Mutating a nanobody against a DUF3563 domain-containing protein from Rhizobiaceae

Target sequence: MSVLRQYERLSAIRDVLQGKLELYEARDCFGIDDFEDGTTNELRDRIAELSDEITNLKQRRERYENW

Starting nanobody, numbered sequentially like the target rather than by an antibody scheme: QVQLQESGGGLVMTGGSLRLSCAVSGRTLDNYDVAWFRQAPGKEREFVSGMNGLDGSTYSADSVKDRFTISRDKTKNTVYLQMNSLKPEDTAVYYCAADVALKFRDLRLERRYHYWGQGTQVTVSS

Modelled complex:
């Protein structure tokens, strides 16, 4: 699997999680879901982990292209 | 967990300068949206300046955009607010705020930030 394809897959997953986090934060103002912050904190952690991995893939691609 | 701690506040004369710092612990600052907000006594908390974590672009409120500059130092994991040409109306408690960077975040909206510092007092005297 190419680095570009992996980058695109992880970016798409992060986009989904970012959208989910925005939805949870919006639903909070309606009182529909009063989950503790633990659920949204898990989303934040997953997004942060994906962002680190995406950055790693960018750095690997840059090295490849410069060689 | 991300923890934020502001410092650098104090008393300064009109026309003076201060540099606020927001030390970030728990995670690296990379890929986080960050912003400064302020609240004067009896007023609503208002946006001052913010930075998008994905591309580093910045936005500042019109009332401060020619005088205040947000920046960061990744090696120190710290966000800064350089405040120049201070006025008495800049007197407030200044708060640092952060959240994982989002593709479409309005940096101005305080409800969009999960992590907050305790604030640092800035007082501008005549």

None of these binders has been made or tested, and every structure and binding effect here is a computed prediction.

1. The binder's Val100, in CDR3, rests against the target's Arg44 and Ile47. Could you tell me whether Val100Phe improves affinity? No, predicted affinity drops sharply. The mutant cannot be placed reliably on the target, probably because an aromatic ring is too bulky for the space valine fills.

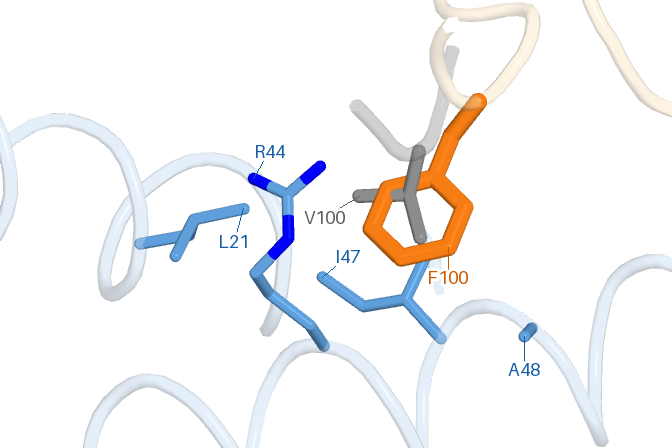
Val100Phe near the target's Leu21, Arg44, Ile47 and Ala48, with the old side chain in gray, the new one in orange and target residues in blue. Only one of the repeated predictions is pictured each time, with dashes for its possible hydrogen bonds; the text counts only contacts that most of the models share.

2. In CDR1, Asn31 lies against the target's Ser51. If we introduce Asn31Glu, should we expect the binder to improve? No, expect a decline. No dependable binding position emerges, perhaps because the new negative charge sits close to the target's Asp52.

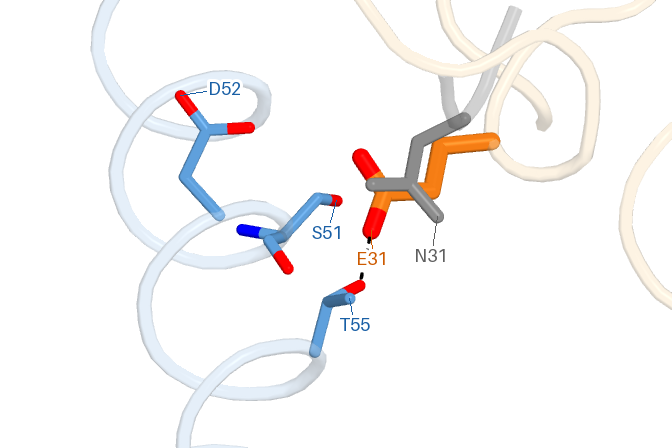
Asn31Glu with the target's Ser51, Asp52 and Thr55.

3. His114 in CDR3 hydrogen-bonds to the target's Asn41 and leans on its Arg44. Would His114Asp be worth keeping? Not especially; predicted binding barely changes. Aspartate still touches Arg44 but loses the hydrogen bond, while the binder's Asn31 gains one to the target's Thr55. The bond to Asn41 seems dispensable.

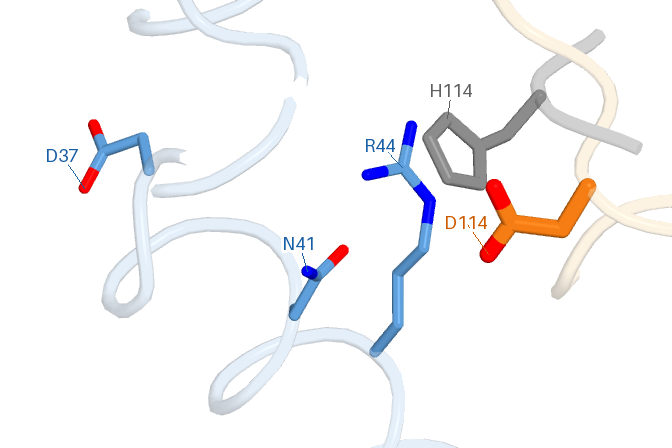
His114Asp with the target's Asp37, Asn41 and Arg44.

4. Asp99 in CDR3 forms a salt bridge with the target's Arg44, though it also lies near the target's like-charged Glu25. Quick check on Asp99Gly: gain, loss, or wash? A predicted loss, with the binder's position left uncertain. Glycine offers Arg44 no side chain and may loosen the loop, which likely outweighs any relief from repulsion.

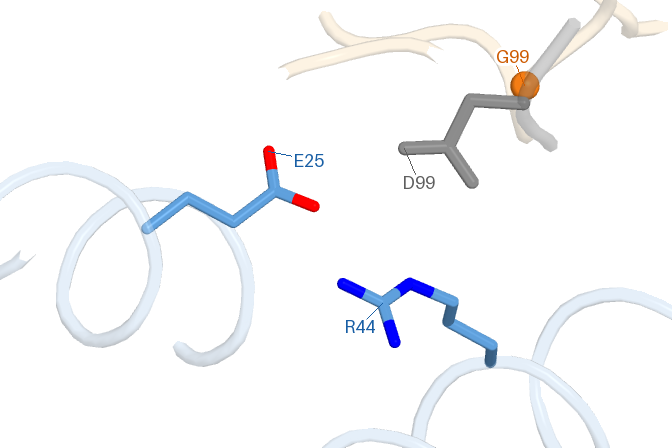
Asp99Gly with the target's Glu25 and Arg44.

5. In CDR1, Thr28 has no lasting target contact, while Asn31 touches the target's Ser51. Does Thr28Asn + Asn31Ile improve affinity? No, predicted affinity is steady. Asn28 grazes the target's Asp52, and Ile31 lies against its Ala48 and Ser51. Position 31 apparently accepts an uncharged replacement more readily than glutamate.

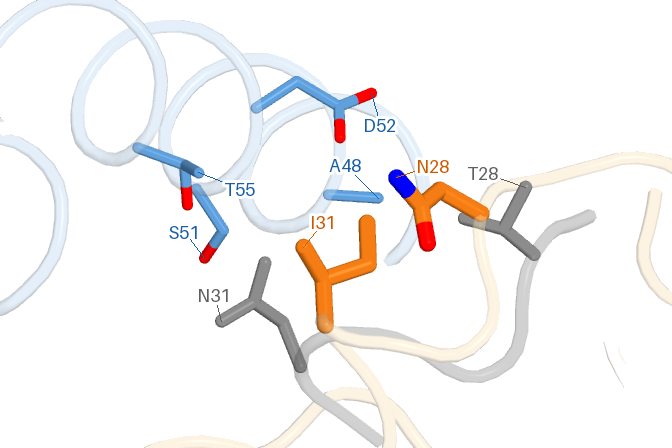
Asn31Ile and Thr28Asn with the target's Ala48, Ser51, Asp52 and Thr55.

6. In CDR3, the backbone of Ala101 hydrogen-bonds to the target's Gln18, Leu102 rests on its Gln18 and Glu22, and Phe104 brushes that glutamate. Should we expect an improvement from Ala101Ser + Leu102Phe + Phe104His? No, expect a decline. The model finds no convincing placement. A ring at 102 may crowd the target's helix, but no single mutation can be blamed.

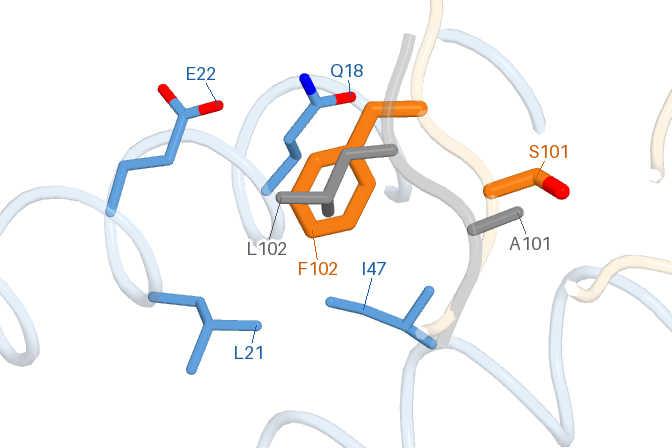
Leu102Phe and Ala101Ser with the target's Gln18, Leu21, Glu22 and Ile47.

7. Leu102 and Phe104 both meet the target's Glu22, and Arg111, also in CDR3, hydrogen-bonds to the backbone of its Glu25. Is Leu102Tyr + Phe104Leu + Arg111Gly worth adopting? No, predicted binding declines, and the binding position is again unclear. A ring at 102 remains a suspect, but so does removing an arginine from an acidic surface.

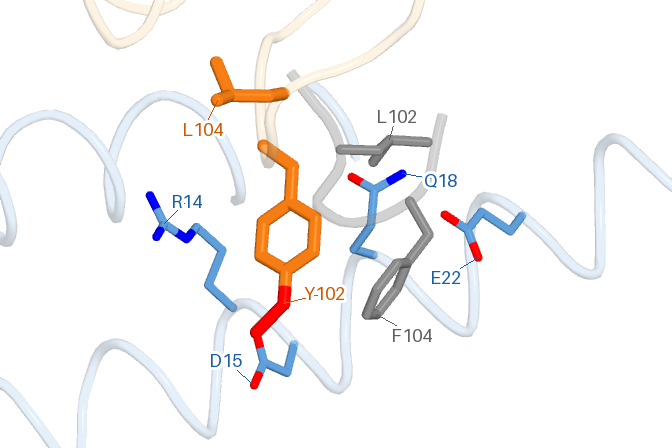
Leu102Tyr and Phe104Leu with the target's Arg14, Asp15, Gln18 and Glu22.

8. The binder's Arg27 (CDR1) and Asn31 touch the target's Ala48 and Ser51 respectively, while Arg112 (CDR3) skims the target's Glu22 and Glu25. Is Arg27Ala + Asn31Glu + Arg112Pro a gain, a loss, or a wash? A predicted loss, with no trustworthy placement. Asn31Glu is unfavorable even alone, so the other mutations are hard to judge, though together the three make the binder more negative against an acidic target.

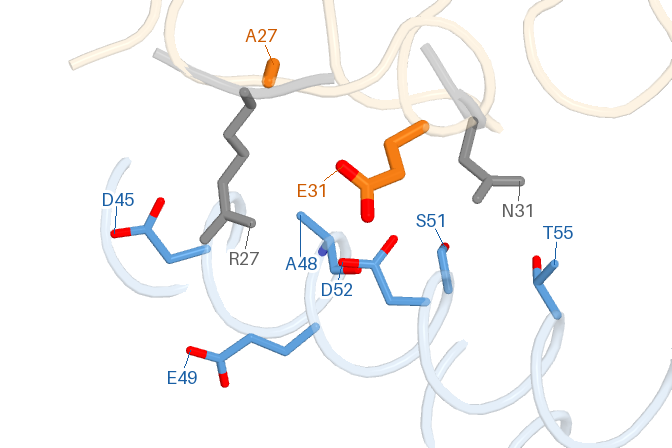
Asn31Glu and Arg27Ala, with the mutant laid onto the parent's pose, near the target's Asp45, Ala48, Glu49, Ser51, Asp52 and Thr55.

9. Back at Val100, which sits against the target's Arg44 and Ile47, could you tell me whether Val100Tyr improves affinity? No, predicted affinity falls steeply, and the model cannot settle on a position. Tyrosine fares like phenylalanine despite its hydroxyl, which points to the ring's bulk as the problem.

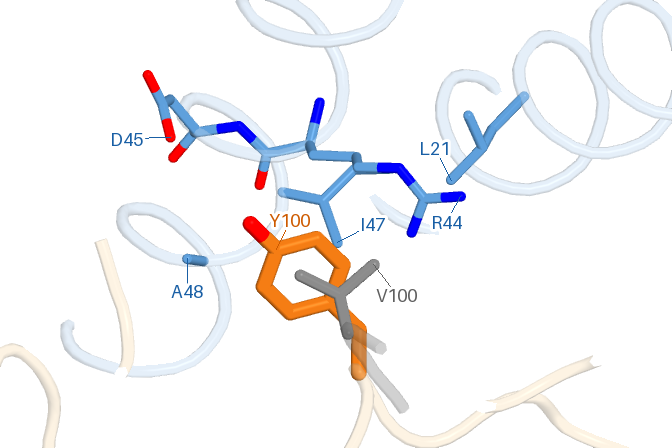
Val100Tyr with the target's Leu21, Arg44, Asp45, Ile47 and Ala48.

10. Tyr32 in CDR1 only grazes the target's Ala48, and Val100 meets its Arg44 and Ile47. If we introduce Tyr32Ile + Val100Leu, should the binder improve? No, expect no meaningful change. Ile32 makes no lasting contact, while Leu100 keeps both of valine's partners and also reaches Ala48. The site seems to have room for a slightly larger aliphatic side chain.

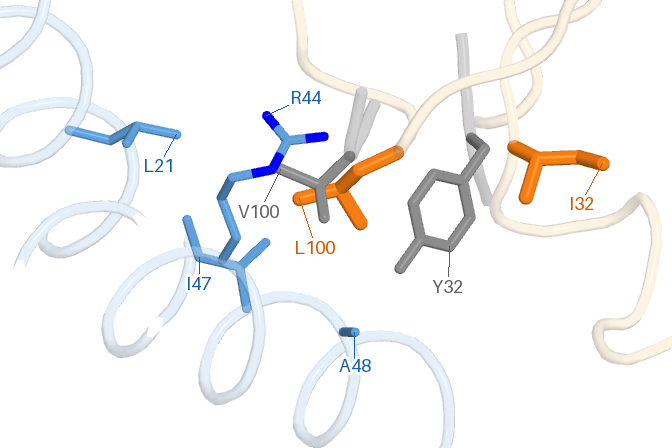
Val100Leu and Tyr32Ile with the target's Leu21, Arg44, Ile47 and Ala48.

11. In CDR3, Lys103 forms a salt bridge with the target's Asp15, and Leu109 has no regular contact. Would Lys103Arg + Leu109Ile be worth keeping? Yes, predicted binding improves, and this mutant becomes the parent sequence. Arg103 gives up Asp15 and hydrogen-bonds through its backbone to the target's Glu22, while Ile109 stays off the target. The binder's Arg111 gains a salt bridge with the target's Asp28, and Arg112 a hydrogen bond to the backbone of the target's Glu25. The loop may sit better along this acidic stretch, though neither mutation is tried alone.

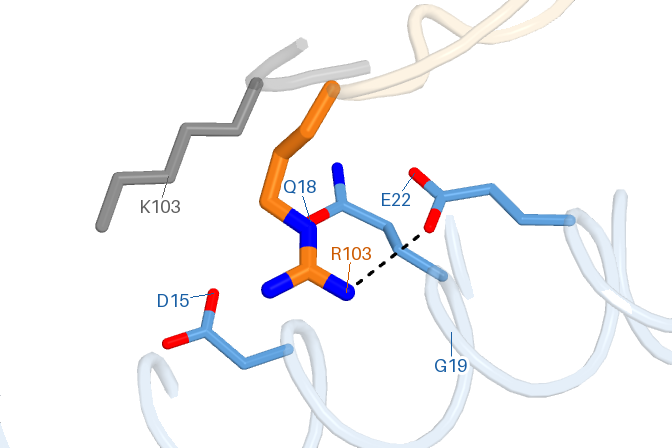
Lys103Arg with the target's Asp15, Gln18, Gly19 and Glu22.

12. In the new parent sequence, Arg27 touches the target's Ala48, hydrogen-bonds to its backbone, and forms a salt bridge with the target's Asp52. Quick check on Arg27Lys: gain, loss, or wash? A predicted gain, so it joins the parent sequence. Lysine lets go of Ala48 and lies against Asp52, keeping the salt bridge. The slimmer side chain may fit that aspartate better, although the contacts do not clearly explain the gain.

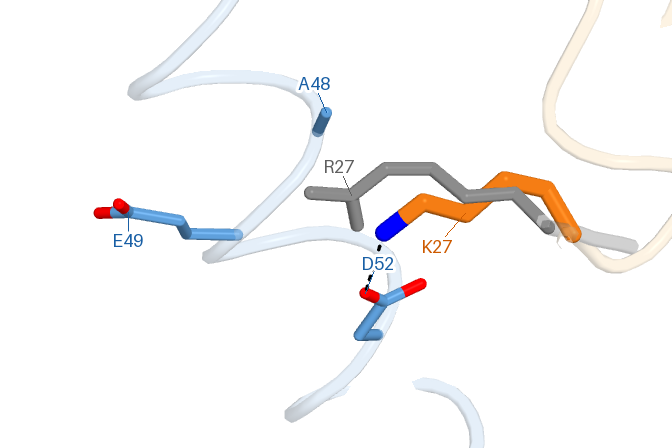
Arg27Lys with the target's Ala48, Glu49 and Asp52.

13. The binder's Asp99 pairs with the target's Arg44, Phe104 rests on and hydrogen-bonds to the target's Glu22, and Arg112 forms salt bridges with the target's Glu25 and Asp28. Does Asp99Glu + Phe104Trp + Arg112His improve affinity? Yes, predicted affinity improves, and all three enter the parent sequence. Glu99 lies against Arg44 without a salt bridge, Trp104 keeps the bond from its backbone to Glu22, and His112 hydrogen-bonds to Glu25 and Asp28. Like-charge encounters also disappear, between binder position 99 and the target's Glu25, and between the binder's Arg105 and the target's Arg44. That relief may offset the lost salt bridges, but the credit cannot be divided.

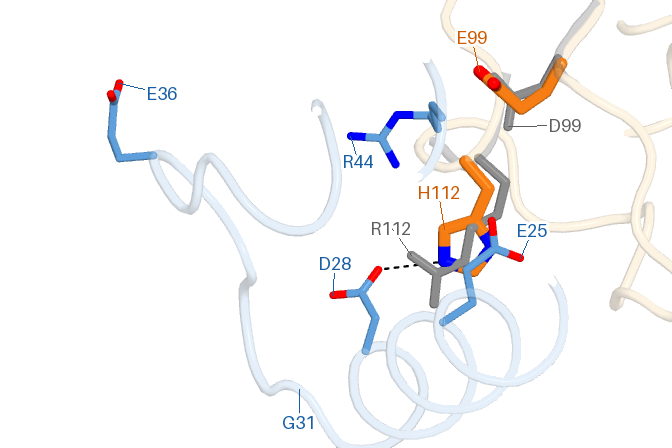
Arg112His and Asp99Glu with the target's Glu25, Asp28, Gly31, Glu36 and Arg44.

14. Arg105 in CDR3 now forms a salt bridge with the target's Glu25. Should we expect Arg105Asn to improve the binder? No, expect a large decline. Asparagine makes no lasting contact and the binder shifts, its Lys27 trading the target's Asp52 for Asp45. The lost salt bridge probably helps anchor the whole arrangement.

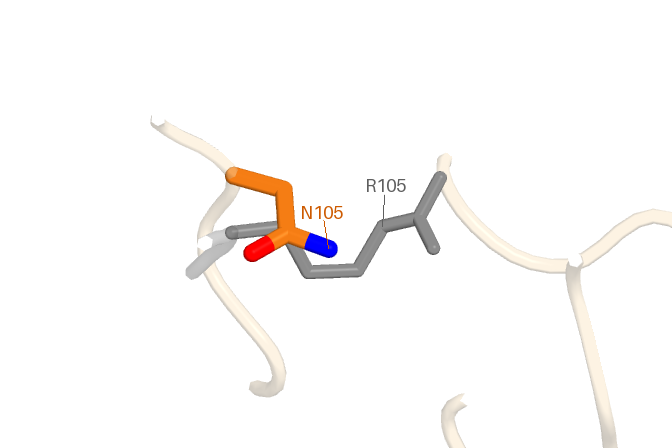
Arg105Asn, with the old binder laid onto the new pose and no target residue close enough to draw.

15. Leu102 nestles among the target's Gln18, Leu21 and Glu22. Is Leu102Arg worth adopting? No, predicted binding declines greatly. Arginine keeps Gln18 and Leu21 and forms a salt bridge with the target's Glu25, but it loses Glu22 and the binder moves, again pulling its Lys27 off the target's Asp52. A snug nonpolar fit seems to matter more here than an added charge pair.

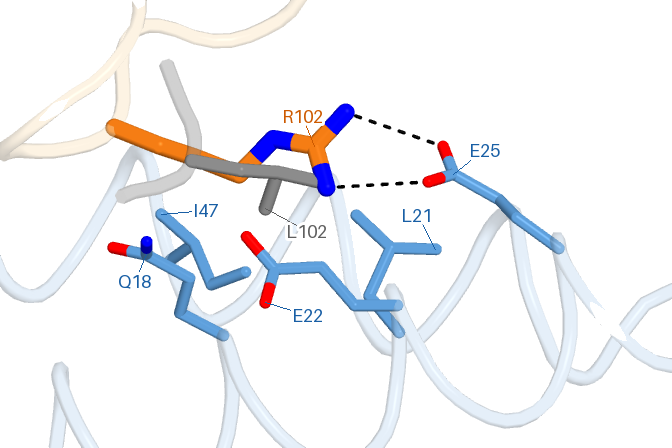
Leu102Arg with the target's Gln18, Leu21, Glu22, Glu25 and Ile47.

16. Leu102 sits on the target's Gln18, Leu21 and Glu22, while Arg105 and Arg111 form salt bridges with the target's Glu25 and Asp28 respectively. Is Leu102Ala + Arg105Lys + Arg111Leu a gain, a loss, or a wash? A large predicted loss. Ala102 reaches only Gln18, Lys105 pairs with Glu22 instead, Leu111 loses touch with the target, and the binder shifts. Several likely anchors change together, so their separate costs are unknown.

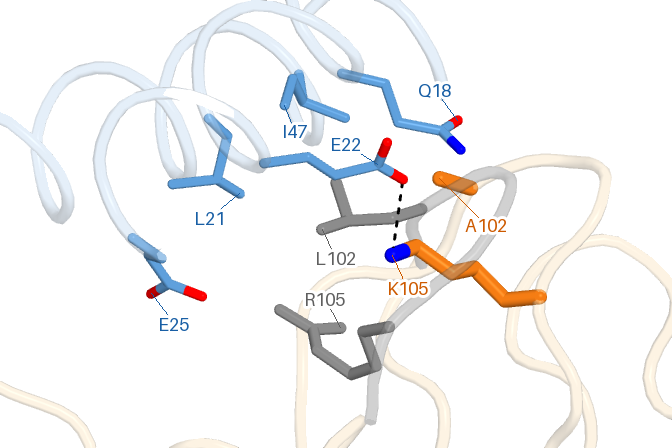
Leu102Ala and Arg105Lys with the target's Gln18, Leu21, Glu22, Glu25 and Ile47.

17. Returning to Arg105 and its salt bridge with the target's Glu25, could you tell me whether Arg105Leu improves affinity? No, predicted affinity drops sharply. Leucine finds no steady partner, and the binder slips much as it does with asparagine. Polar and nonpolar substitutes fare alike, suggesting that arginine's charge and reach are what count.

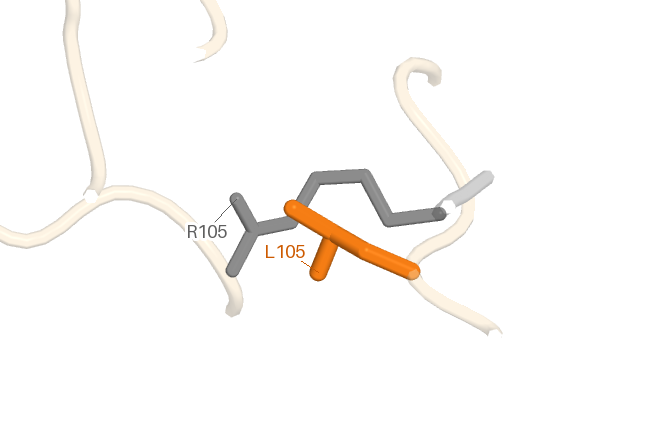
Arg105Leu, with the old binder laid onto the new pose and no target residue near enough to show.

18. The backbone of Ala101 hydrogen-bonds to the target's Gln18. If we introduce Ala101Asp, should we expect an improvement? No, expect a decline. The backbone bonds to the target's Arg14 instead, and the binder shifts, its Lys27 leaving the target's Asp52 for Asp45. A larger, charged side chain may not fit where alanine holds the loop close to Gln18.

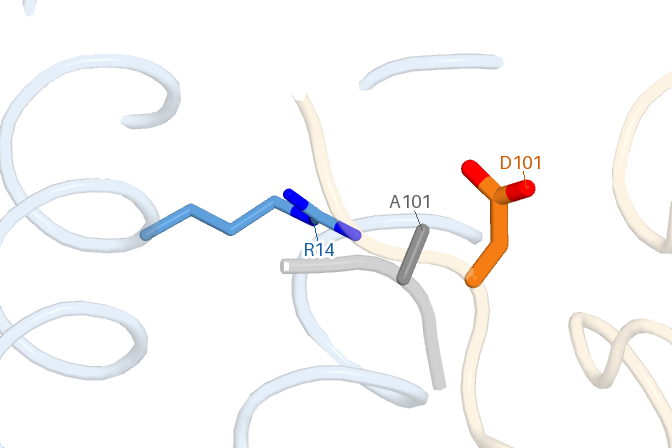
Ala101Asp with the target's Arg14.

The best design overall is mutant 13, which carries Arg27Lys + Asp99Glu + Lys103Arg + Phe104Trp + Leu109Ile + Arg112His. It is predicted to bind far better than the starting nanobody, and its interface is modelled with confidence.

Final sequence: QVQLQESGGGLVMTGGSLRLSCAVSGKTLDNYDVAWFRQAPGKEREFVSGMNGLDGSTYSADSVKDRFTISRDKTKNTVYLQMNSLKPEDTAVYYCAAEVALRWRDLRIERHYHYWGQGTQVTVSS

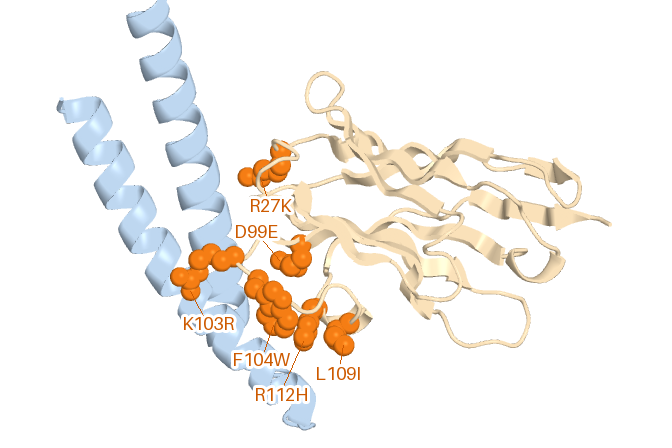
The whole final complex, with the target in pale blue, the binder in pale orange and side chains that differ from the start as orange spheres.

The predictions favor a binder whose CDR3 lines the target's acidic helix with positive charges and hydrogen bonds. Arg105, paired with the target's Glu25, has the clearest support. In the best design, the binder's Arg103 and Arg111 also pair with the target's Glu22 and Asp28, His112 hydrogen-bonds to the target's Glu25 and Asp28, and the backbone of Trp104 bonds to the target's Glu22. In CDR1, lysine is favored at 27, facing the target's Asp52, with an uncharged residue at 31 beside the target's Ser51.

Between those regions, the predictions favor modest nonpolar side chains on the binder: valine or leucine at 100 against the target's Arg44, Ile47 and Ala48, alanine at 101 by its Gln18, and leucine at 102 against its Gln18, Leu21 and Glu22. Position 99 does well with aspartate or glutamate lying along the target's Arg44. They disfavor aromatic rings at 100 and possibly 102, glycine at 99, glutamate at 31, aspartate at 101, arginine at 102, and neutral replacements for Arg105.